Changes to an antibody Fv against bacterial NADH dehydrogenase

The target, bacterial NADH dehydrogenase (residues unprefixed): MDRQSIIKQFEPVKDNLLNILHALQNSNPENYLSVDDLKLVSHYLNITYSSVYGVVKYYSMFSLKPRGKYVIRICKSPMCHMIGNKEIIDGLKETGYKLGETSGDKLFSVEETECLGRCAKAPALMINDKTYTALDRKKLKELIQSIKLNEQNTK

The starting Fv (chains H: and L:, each numbered sequentially): VH: EVQLVESGGGLVQPGGSLRLSCAASGFTLIVFKMNWVRQAPGKGLEWVSYISGSRGTKYYADSVKGRFTISRDNAKNSLYLQMNSLRAEDTAVYYCARSGFFYTGLGVRYKIDYWGQGTLVTVSS VL: DIVMTQSPLSLPVTPGEPASISCRSSQSLDELYVEPDLDWYLQKPGQSPQLLIYLDSKRYSGVPDRFSGSGSGTDFTLKISRVEAEDVGVYYCMQDGLLRTFGQGTRLEIK

Predicted complex (target, then binder):
């Protein structure tokens, strides 16, 4: 897992900035971008560190801190909050999973993201690539438990 | 040049097992979400499974859950599908497929942009 | 799961004429800030599938501009403005919002 070999798959042009950042994050076992990653990208593309940092902060799929194996993303749109995603956030707090944090066992991270496109089916969330709709607190707890059970059975 | 080459297909009896392989070249496999998609003879496409990034999270269609296991070997840049408890309805050409990055505003979507040639699995007594 | 239903299942077309393929989803694919998450694939005879259209209306690299996609909600359409012999094959729509699901396919043939 050599960061240089991952970066060099892409031509050193500014148009590849998002692709390079995404590839580095996806290859990282903790699914984030380190300061060293940003410095390597800055050097490779011949752009400032602050430009790279700004892109990472702007786009919702990037993280500057380690994330769990399952990333729970909740729509931050006021519309989604009004429809019912507040109940999902509150339910996660009740189970010990706080917005903006990674669980101690590094299994879950909870993040806000731009609209998931599922407002008509709220309450909704995304876990990694899979969207779950029409949730209530009970369904949320069952979903979390099923993921935990699956992790125990595959380890 | 991106290439995906499947192998390991063949004839197997119901209840049997088979392991499919997919050798990837022209890209680093761990960077991309990797899929298995199958097509029964004369029928349409059916998504089977995918595995994501270094986190290795795995997803399966209900029709194969509990019987199939997707995996990868990063040193060999290869994707695998272990198929157990095979049934006649699992008879299909199995494609290895890569999902690339397709950016949307401030987010990303993952769309299959490259497919292998497929390998035939026949489950018959 | 979201069921994707295509029509027609078989579409004979005279070369040079337009063709239209419909895809309906069992749930809305609308999104607030992005195009619907609906893709189109073509499988030419004896070949693996290939991406044509992604996110409802965006042409993948190298796809001729005679192909266009449109739609919203549950109803989506792939149009070919002038069918050519090389367009023969089976067209699949696919949704990618939940688990990935394909339509049953539309076989385009030359009359």
């Amino acid at each position: 897992m050599d960061r240089q070999s991952i970066i060099k798959q892409f031509e050193p042009v500014k148009d590849n900035l998002l692709n390079i950042l995404h590839a580095l994050q996806n290859s990282n076992p903790e699914n984030y971008l380190s300061v060293d990653d940003l410095k390597l990208v800055s050097h490779y593309l011949n752009i400032t560190y602050s430009s790279v940092y700004g892109v990472v902060k702007y786009y919702s799929m990037f993280s500057l801190k380690p994330r769990g194996k399952y990333v729970i993303r909740i729509c931050k749109s006021p519309m989604c909050h009004m429809i019912g995603n507040k109940e999902i956030i509150d339910g996660l707090k009740e189970t010990g999973y706080k917005l903006g944090e990674t669980s101690g066992d590094k299994l879950f991270s909870v993040e806000e993201t731009e609209c998931l496109g599922r407002c008509a089916k709220a309450p909704a969330l995304m876990i990694n690539d899979k969207t779950y709709t029409a949730l209530d607190r009970k369904k949320l707890k069952e979903l979390i438990q099923s993921i935990k059970l699956n992790e125990q059975n595959t380890k | 040049e991106v290439q995906l080459v499947e192998s390991g297909g063949g004839l197997v009896q119901p209840g049997g097992s088979l392991r499919l392989s997919c050798a990837a070249s022209g890209f680093t496999l761990i960077v991309f979400k990797m899929n298995w998609v199958r097509q029964a003879p004369g029928k349409g496409l059916e998504w089977v499974s995918y595995i994501s990034g270094s986190r290795g999270t795995k997803y399966y269609a209900d029709s194969v859950k509990g019987r199939f296991t997707i995996s990868r070997d990063n040193a060999k840049n290869s994707l695998y599908l272990q198929m157990n408890s095979l049934r006649a309805e699992d008879t299909a050409v199995y494609y290895c497929a890569r999902s690339g990055f397709f950016y949307t505003g401030l987010g990303v979507r993952y769309k299959i942009d490259y497919w292998g040639q497929g390998t035939l699995v026949t489950v018959s007594s | 799961d979201i069921v994707m239903t295509q029509s027609p299942l078989s579409l004979p077309v005279t070369p040079g004429e337009p063709a239209s393929i419909s895809c309906r989803s069992s749930q809305s694919l609308d999104e607030l800030y992005v195009e619907p998450d609906l893709d189109w694939y073509l499988q030419k005879p004896g070949q693996s599938p290939q991406l044509l259209i992604y996110l409802d209306s965006k042409r993948y690299s190298g796809v001729p501009d005679r192909f266009s996609g449109s739609g919203s909600g549950t109803d989506f359409t792939l149009k070919i403005s002038r069918v050519e012999a090389e367009d023969v094959g089976v067209y699949y729509c696919m949704q990618d919002g939940l688990l990935r699901t394909f339509g049953q396919g539309t076989r385009l043939e030359i009359k």

All structures, and all effects of changes on binding, were computed rather than measured.

1. The predicted outcome of H:Y59N + H:L106Q was no real difference in binding, so the starting design remained the reference. In CDR-H3, H:Gln106 lay against Tyr58 as the leucine had and kept both main-chain hydrogen bonds to Ser60. In CDR-H2, H:Tyr59 had rested on Lys130, whereas the asparagine only grazed Asn150. The Fv shifted, gaining a hydrogen bond to Asn150 but losing contacts with Asp129 and a salt bridge to Arg118.

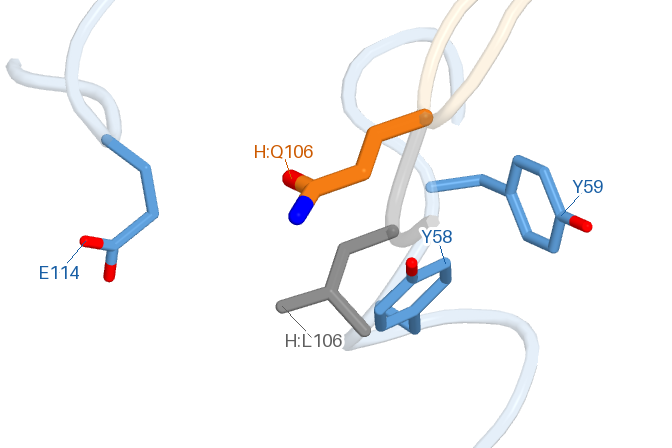
H:L106Q near Tyr58, Tyr59 and Glu114, with the old side chain gray, the new one orange and target residues blue. These views use one predicted model apiece and draw its polar contacts as dashes; the text goes by what most predictions agree on, which may be fewer bonds.

2. With H:S52Q, the Fv was predicted to bind more tightly, and this mutant became the reference. The CDR-H2 serine had made no consistent contact, and the longer glutamine just reached Asp129. H:Arg55 traded its packing against Asn31 for a hydrogen bond to the Lys106 backbone, while H:Lys33 lost its packing on Asp129 and H:Ser54 lost a bond to Asn26. These small rearrangements did not clearly explain the gain.

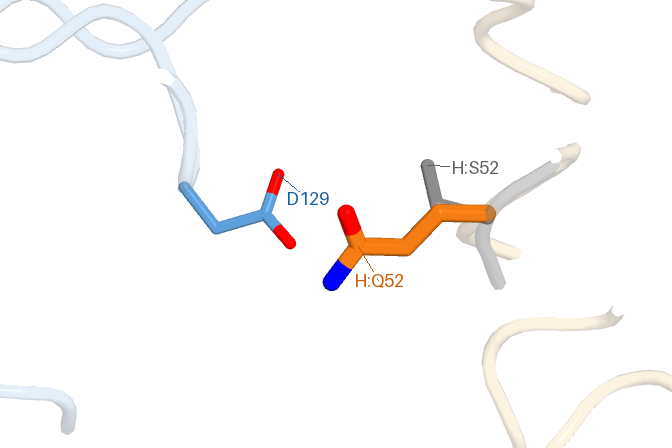
H:S52Q beside the target's Asp129.

3. For modelled binding, H:I30R + H:Y110R was severely detrimental, and the pair was discarded. H:Ile30 had lain against Met1, while H:Tyr110 had hydrogen-bonded to His22 and packed against it and Asp129. The mutant could not be placed reliably on the target. Losing the well-seated aromatic ring was a plausible cause, but either arginine could have done the damage.

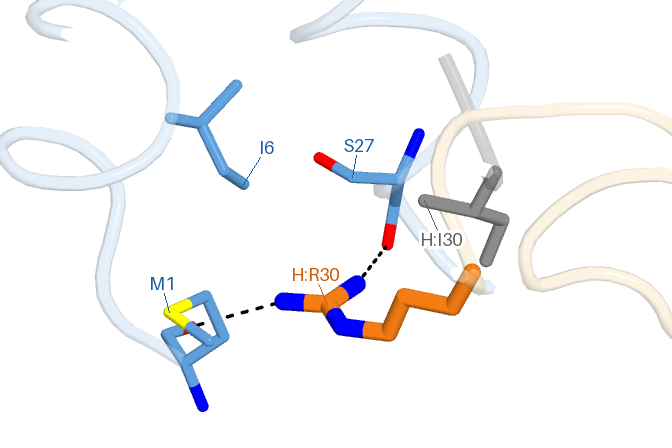
H:I30R with the target's Met1, Ile6 and Ser27.

4. H:F27G + L:G97D appeared in the model to impair binding and was not kept. L:Asp97 formed a salt bridge with Arg118, which the glycine had only brushed, and a hydrogen bond to Thr131. Position H:27 stayed marginal to Gln9, so the contacts did not account for the loss. A phenylalanine there commonly supports the fold of CDR-H1, and glycine may have loosened the loop.

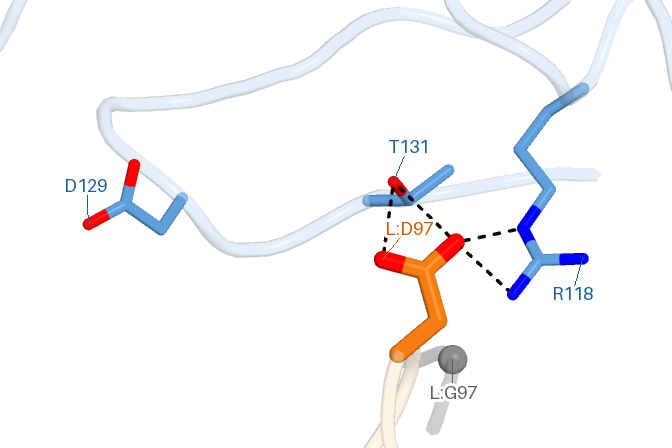
L:G97D among the target's Arg118, Asp129 and Thr131.

5. The computed outcome of H:V31A + H:Y103F was an improvement in binding, and both changes entered the reference. H:Ala31 preserved the valine's contacts with Ala23 and Asn26. H:Tyr103 had hydrogen-bonded to Leu18 and Asn19 while packing against Leu18 and Met61; phenylalanine gave up those bonds and extended the packing to Asn19 and His22. H:Phe101 also gained contact with Ala23, though bonds to Gln9 and Asn28 were lost. Burying the hydroxyl may have cost more than its hydrogen bonds repaid, but this mutant alone could not separate the two changes.

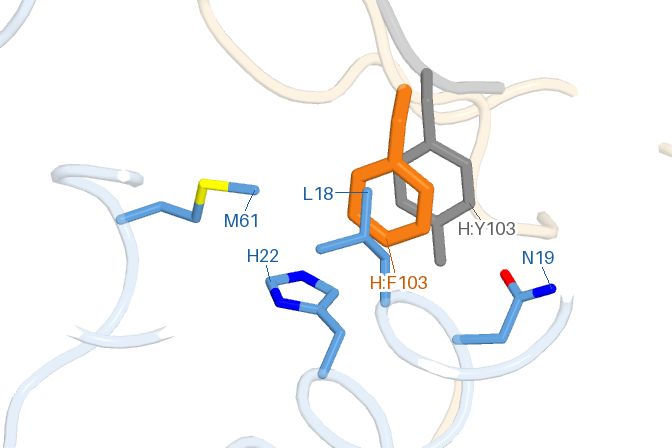
H:Y103F surrounded by the target's Leu18, Asn19, His22 and Met61.

6. With H:T28I, the Fv was expected to bind about as tightly, and the reference stood. Isoleucine retained the threonine's main-chain hydrogen bond to Gln9 and added packing against Met1, Ser5, Ile6 and Gln9. Perhaps the target's amino terminus was too exposed or mobile to reward the extra contact.

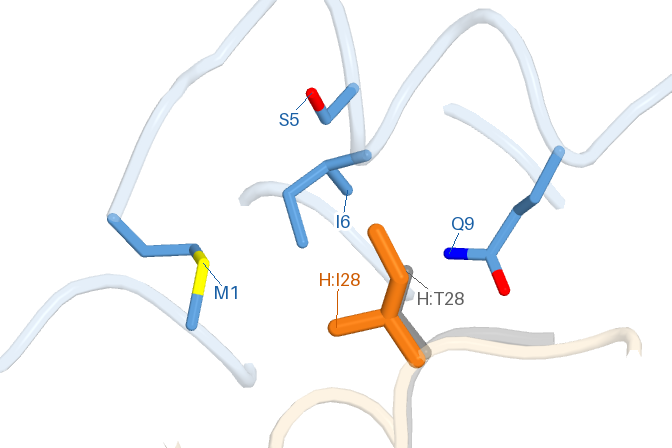
H:T28I alongside the target's Met1, Ser5, Ile6 and Gln9.

7. For predicted binding, H:T28I + H:F103Y was detrimental, and it was dropped. H:Ile28 sat much as before, and the restored tyrosine recovered its hydrogen bonds to Leu18 and Asn19 at the expense of packing against Asn19 and His22. Since H:T28I alone had been neutral, the loss pointed to the hydroxyl, suggesting that this site preferred a wholly nonpolar ring.

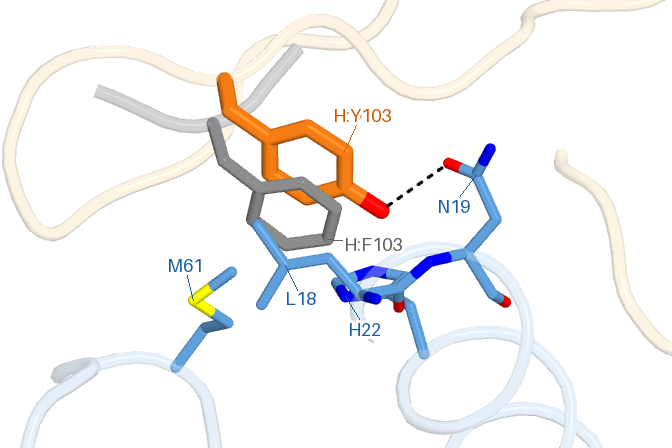
H:F103Y with the target's Leu18, Asn19, His22 and Met61.

8. H:F101R + L:G97D was computed to impair binding greatly and was set aside. H:Phe101 had covered Asn19, His22 and Ala23 along a target helix. Arginine hydrogen-bonded to His22 and still touched Ala23, but left Asn19, and H:Ala31 lost its bond to Asn26. This time L:Asp97 formed no salt bridge and merely skimmed Lys130 and Thr131. A charge probably suited the phenylalanine's site poorly, although L:G97D had also been present in an earlier weakened mutant and may have shared the blame.

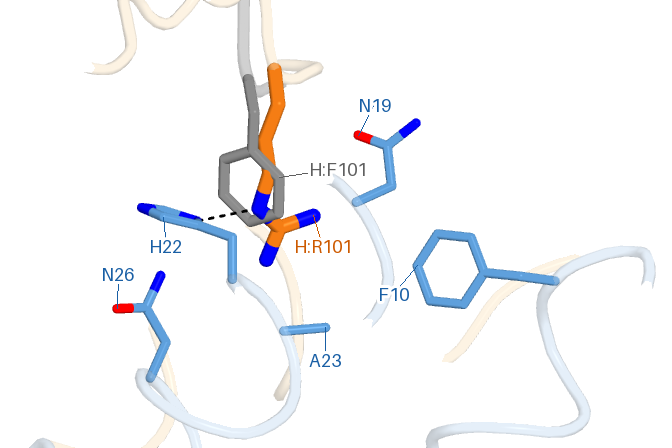
H:F101R near the target's Phe10, Asn19, His22, Ala23 and Asn26.

9. The modelled result of H:F103Y + L:D37H was a loss in binding, so neither change was retained. Tyrosine again made its hydrogen bonds and again lost the packing against His22. Neither residue at L:37 engaged the target steadily, though the salt bridge from L:Glu31 to Arg118 disappeared. This agreed with a preference for H:Phe103, without excluding an indirect effect of the histidine.

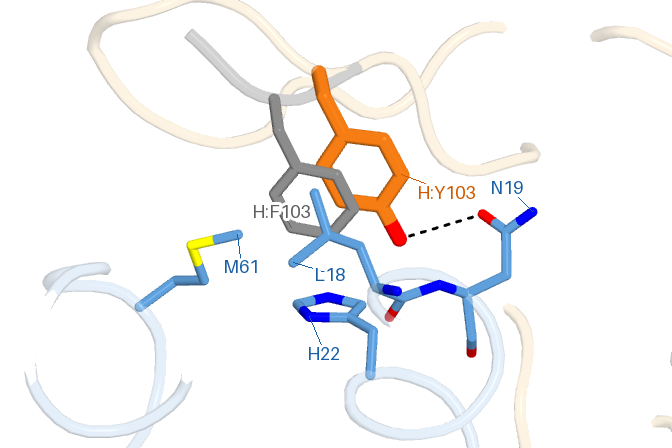
H:F103Y beside the target's Leu18, Asn19, His22 and Met61.

10. With H:F32L + L:L32R, the Fv was predicted to bind far less tightly, and the mutant was abandoned. H:Phe32 had lightly touched Gln9 and Phe10, and L:Leu32 had rested on Cys119; neither replacement held a contact. The penalty seemed large for so little lost surface, especially as hydrogen bonds to Gln9 and Asn28 returned. Disturbed support for CDR-H1 or an unwelcome charge in CDR-L1 may have contributed.

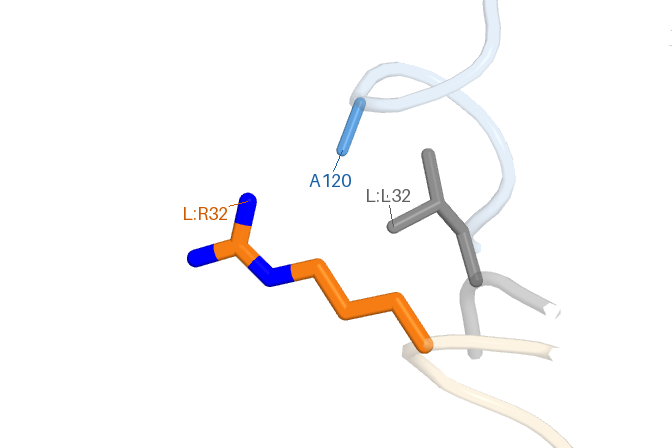
L:L32R near the target's Ala120, with the old binder superposed on the new pose.

11. For computed binding, H:G107L was neutral, and the glycine stayed. It had been at the edge of contact with Met61, whereas leucine leaned against Glu114. There was evidently room for a side chain, but a hydrocarbon beside an acidic residue probably earned little.

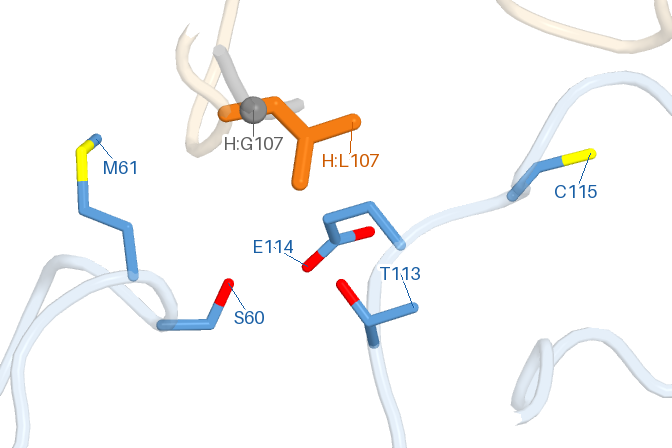
H:G107L with the target's Ser60, Met61, Thr113, Glu114 and Cys115.

12. H:A31S appeared to have no appreciable effect on modelled binding and was not adopted. Serine kept the alanine's contacts with Ala23 and Asn26 and added hydrogen bonds to Gln9 and Ser27. These presumably did little more than replace bonds to water.

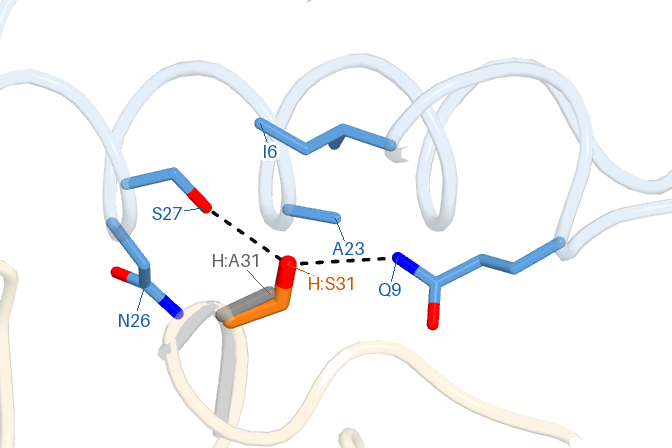
H:A31S among the target's Ile6, Gln9, Ala23, Asn26 and Ser27.

13. The predicted outcome of H:G105N + L:E31L was essentially unaltered binding, leaving the reference in place. H:Asn105, like the glycine, scarcely reached Tyr59. L:Leu31 replaced the salt bridge to Arg118 with simple packing against that residue, suggesting that the ion pair was dispensable.

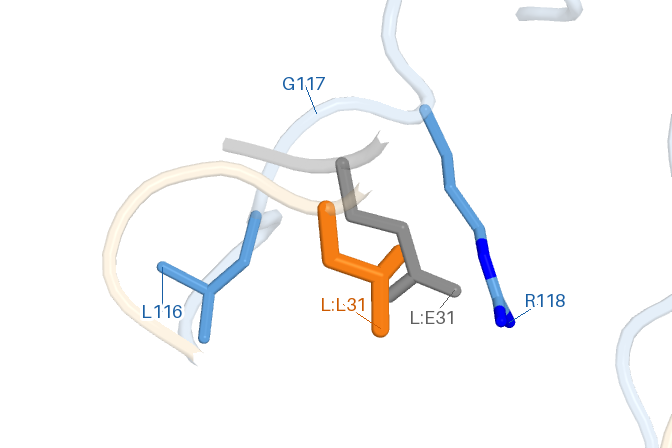
L:E31L next to the target's Leu116, Gly117 and Arg118.

14. With L:E31V + L:L32V, the Fv was expected to bind about as tightly, and the reference was again retained. L:Val31 settled against Gly117 with no salt bridge to Arg118, while L:Val32 exchanged the leucine's packing on Cys119 for glancing contacts with Cys115 and Gly117. This stretch of CDR-L1 seemed to contribute little that was specific.

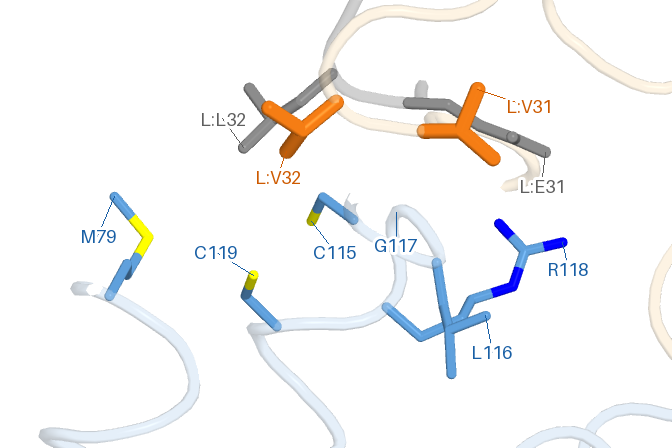
L:E31V + L:L32V facing the target's Met79 and the segment from Cys115 to Cys119.

15. For predicted binding, H:S54A + H:K58I was beneficial, and the mutant became the reference. H:Ala54 kept the main-chain bond to Asn26 and extended the serine's packing on Ser27 and Asn28 to Pro29. H:Lys58 had made no lasting contact, but isoleucine lay against Thr154 and bonded through its backbone to Asn150. The Fv shifted, bringing H:Tyr59 onto Asn150 and framework H:Tyr60 onto Thr154; H:Arg55 gained a hydrogen bond to Asn31, and the Arg118 salt bridge was lost. The new hold on the carboxy-terminal helix probably helped, though neither change was tested alone.

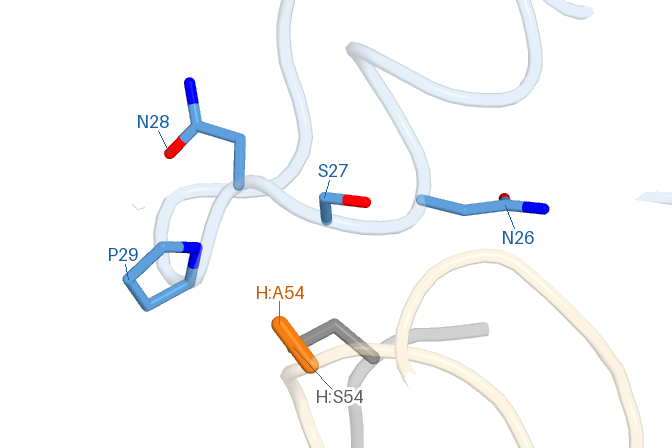
H:S54A against the target's Asn26, Ser27, Asn28 and Pro29.

The best design carried H:V31A + H:S52Q + H:S54A + H:K58I + H:Y103F. It was predicted to bind far better than the starting Fv, with a confidently modelled interface.

Its sequence: VH: EVQLVESGGGLVQPGGSLRLSCAASGFTLIAFKMNWVRQAPGKGLEWVSYIQGARGTIYYADSVKGRFTISRDNAKNSLYLQMNSLRAEDTAVYYCARSGFFFTGLGVRYKIDYWGQGTLVTVSS VL: DIVMTQSPLSLPVTPGEPASISCRSSQSLDELYVEPDLDWYLQKPGQSPQLLIYLDSKRYSGVPDRFSGSGSGTDFTLKISRVEAEDVGVYYCMQDGLLRTFGQGTRLEIK

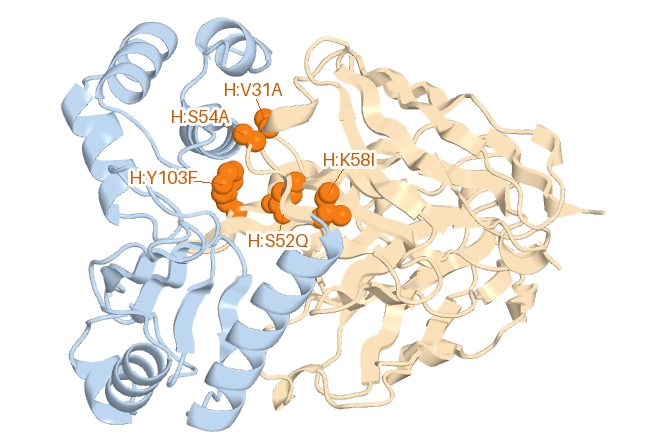
The final complex, with the target pale blue, the Fv pale orange and the side chains that differ from the start as orange spheres.

The predictions favored an aromatic, largely nonpolar CDR-H3 over Leu18, Asn19, His22, Ala23 and Met61, supplied by H:Phe101, H:Phe103, H:Val108 and H:Tyr110. Around it, main-chain hydrogen bonds tied H:28 to Gln9, H:31 and H:54 to Asn26, and H:106 to Ser60, which probably explained why those positions accepted more than one side chain. Small residues served well at H:31 and H:54. In CDR-H2, the preferred combination included H:Gln52 and a nonpolar H:Ile58, which joined the neighboring tyrosines on Asn150 and Thr154. In the final pose, L:Tyr33 and L:Glu35 paired through their backbones with the strand from Thr131 to Thr133, and L:Asp96 formed a salt bridge with Lys130, though these positions were never varied.

The predictions argued against a hydroxyl on the ring at H:103. Less certainly, because the changes came in pairs, they disfavored arginine in place of hydrophobic contact residues, aspartate at L:97, and removal of H:Phe27 or H:Phe32. Extra hydrogen bonds or salt bridges at the rim did not by themselves bring better predicted binding.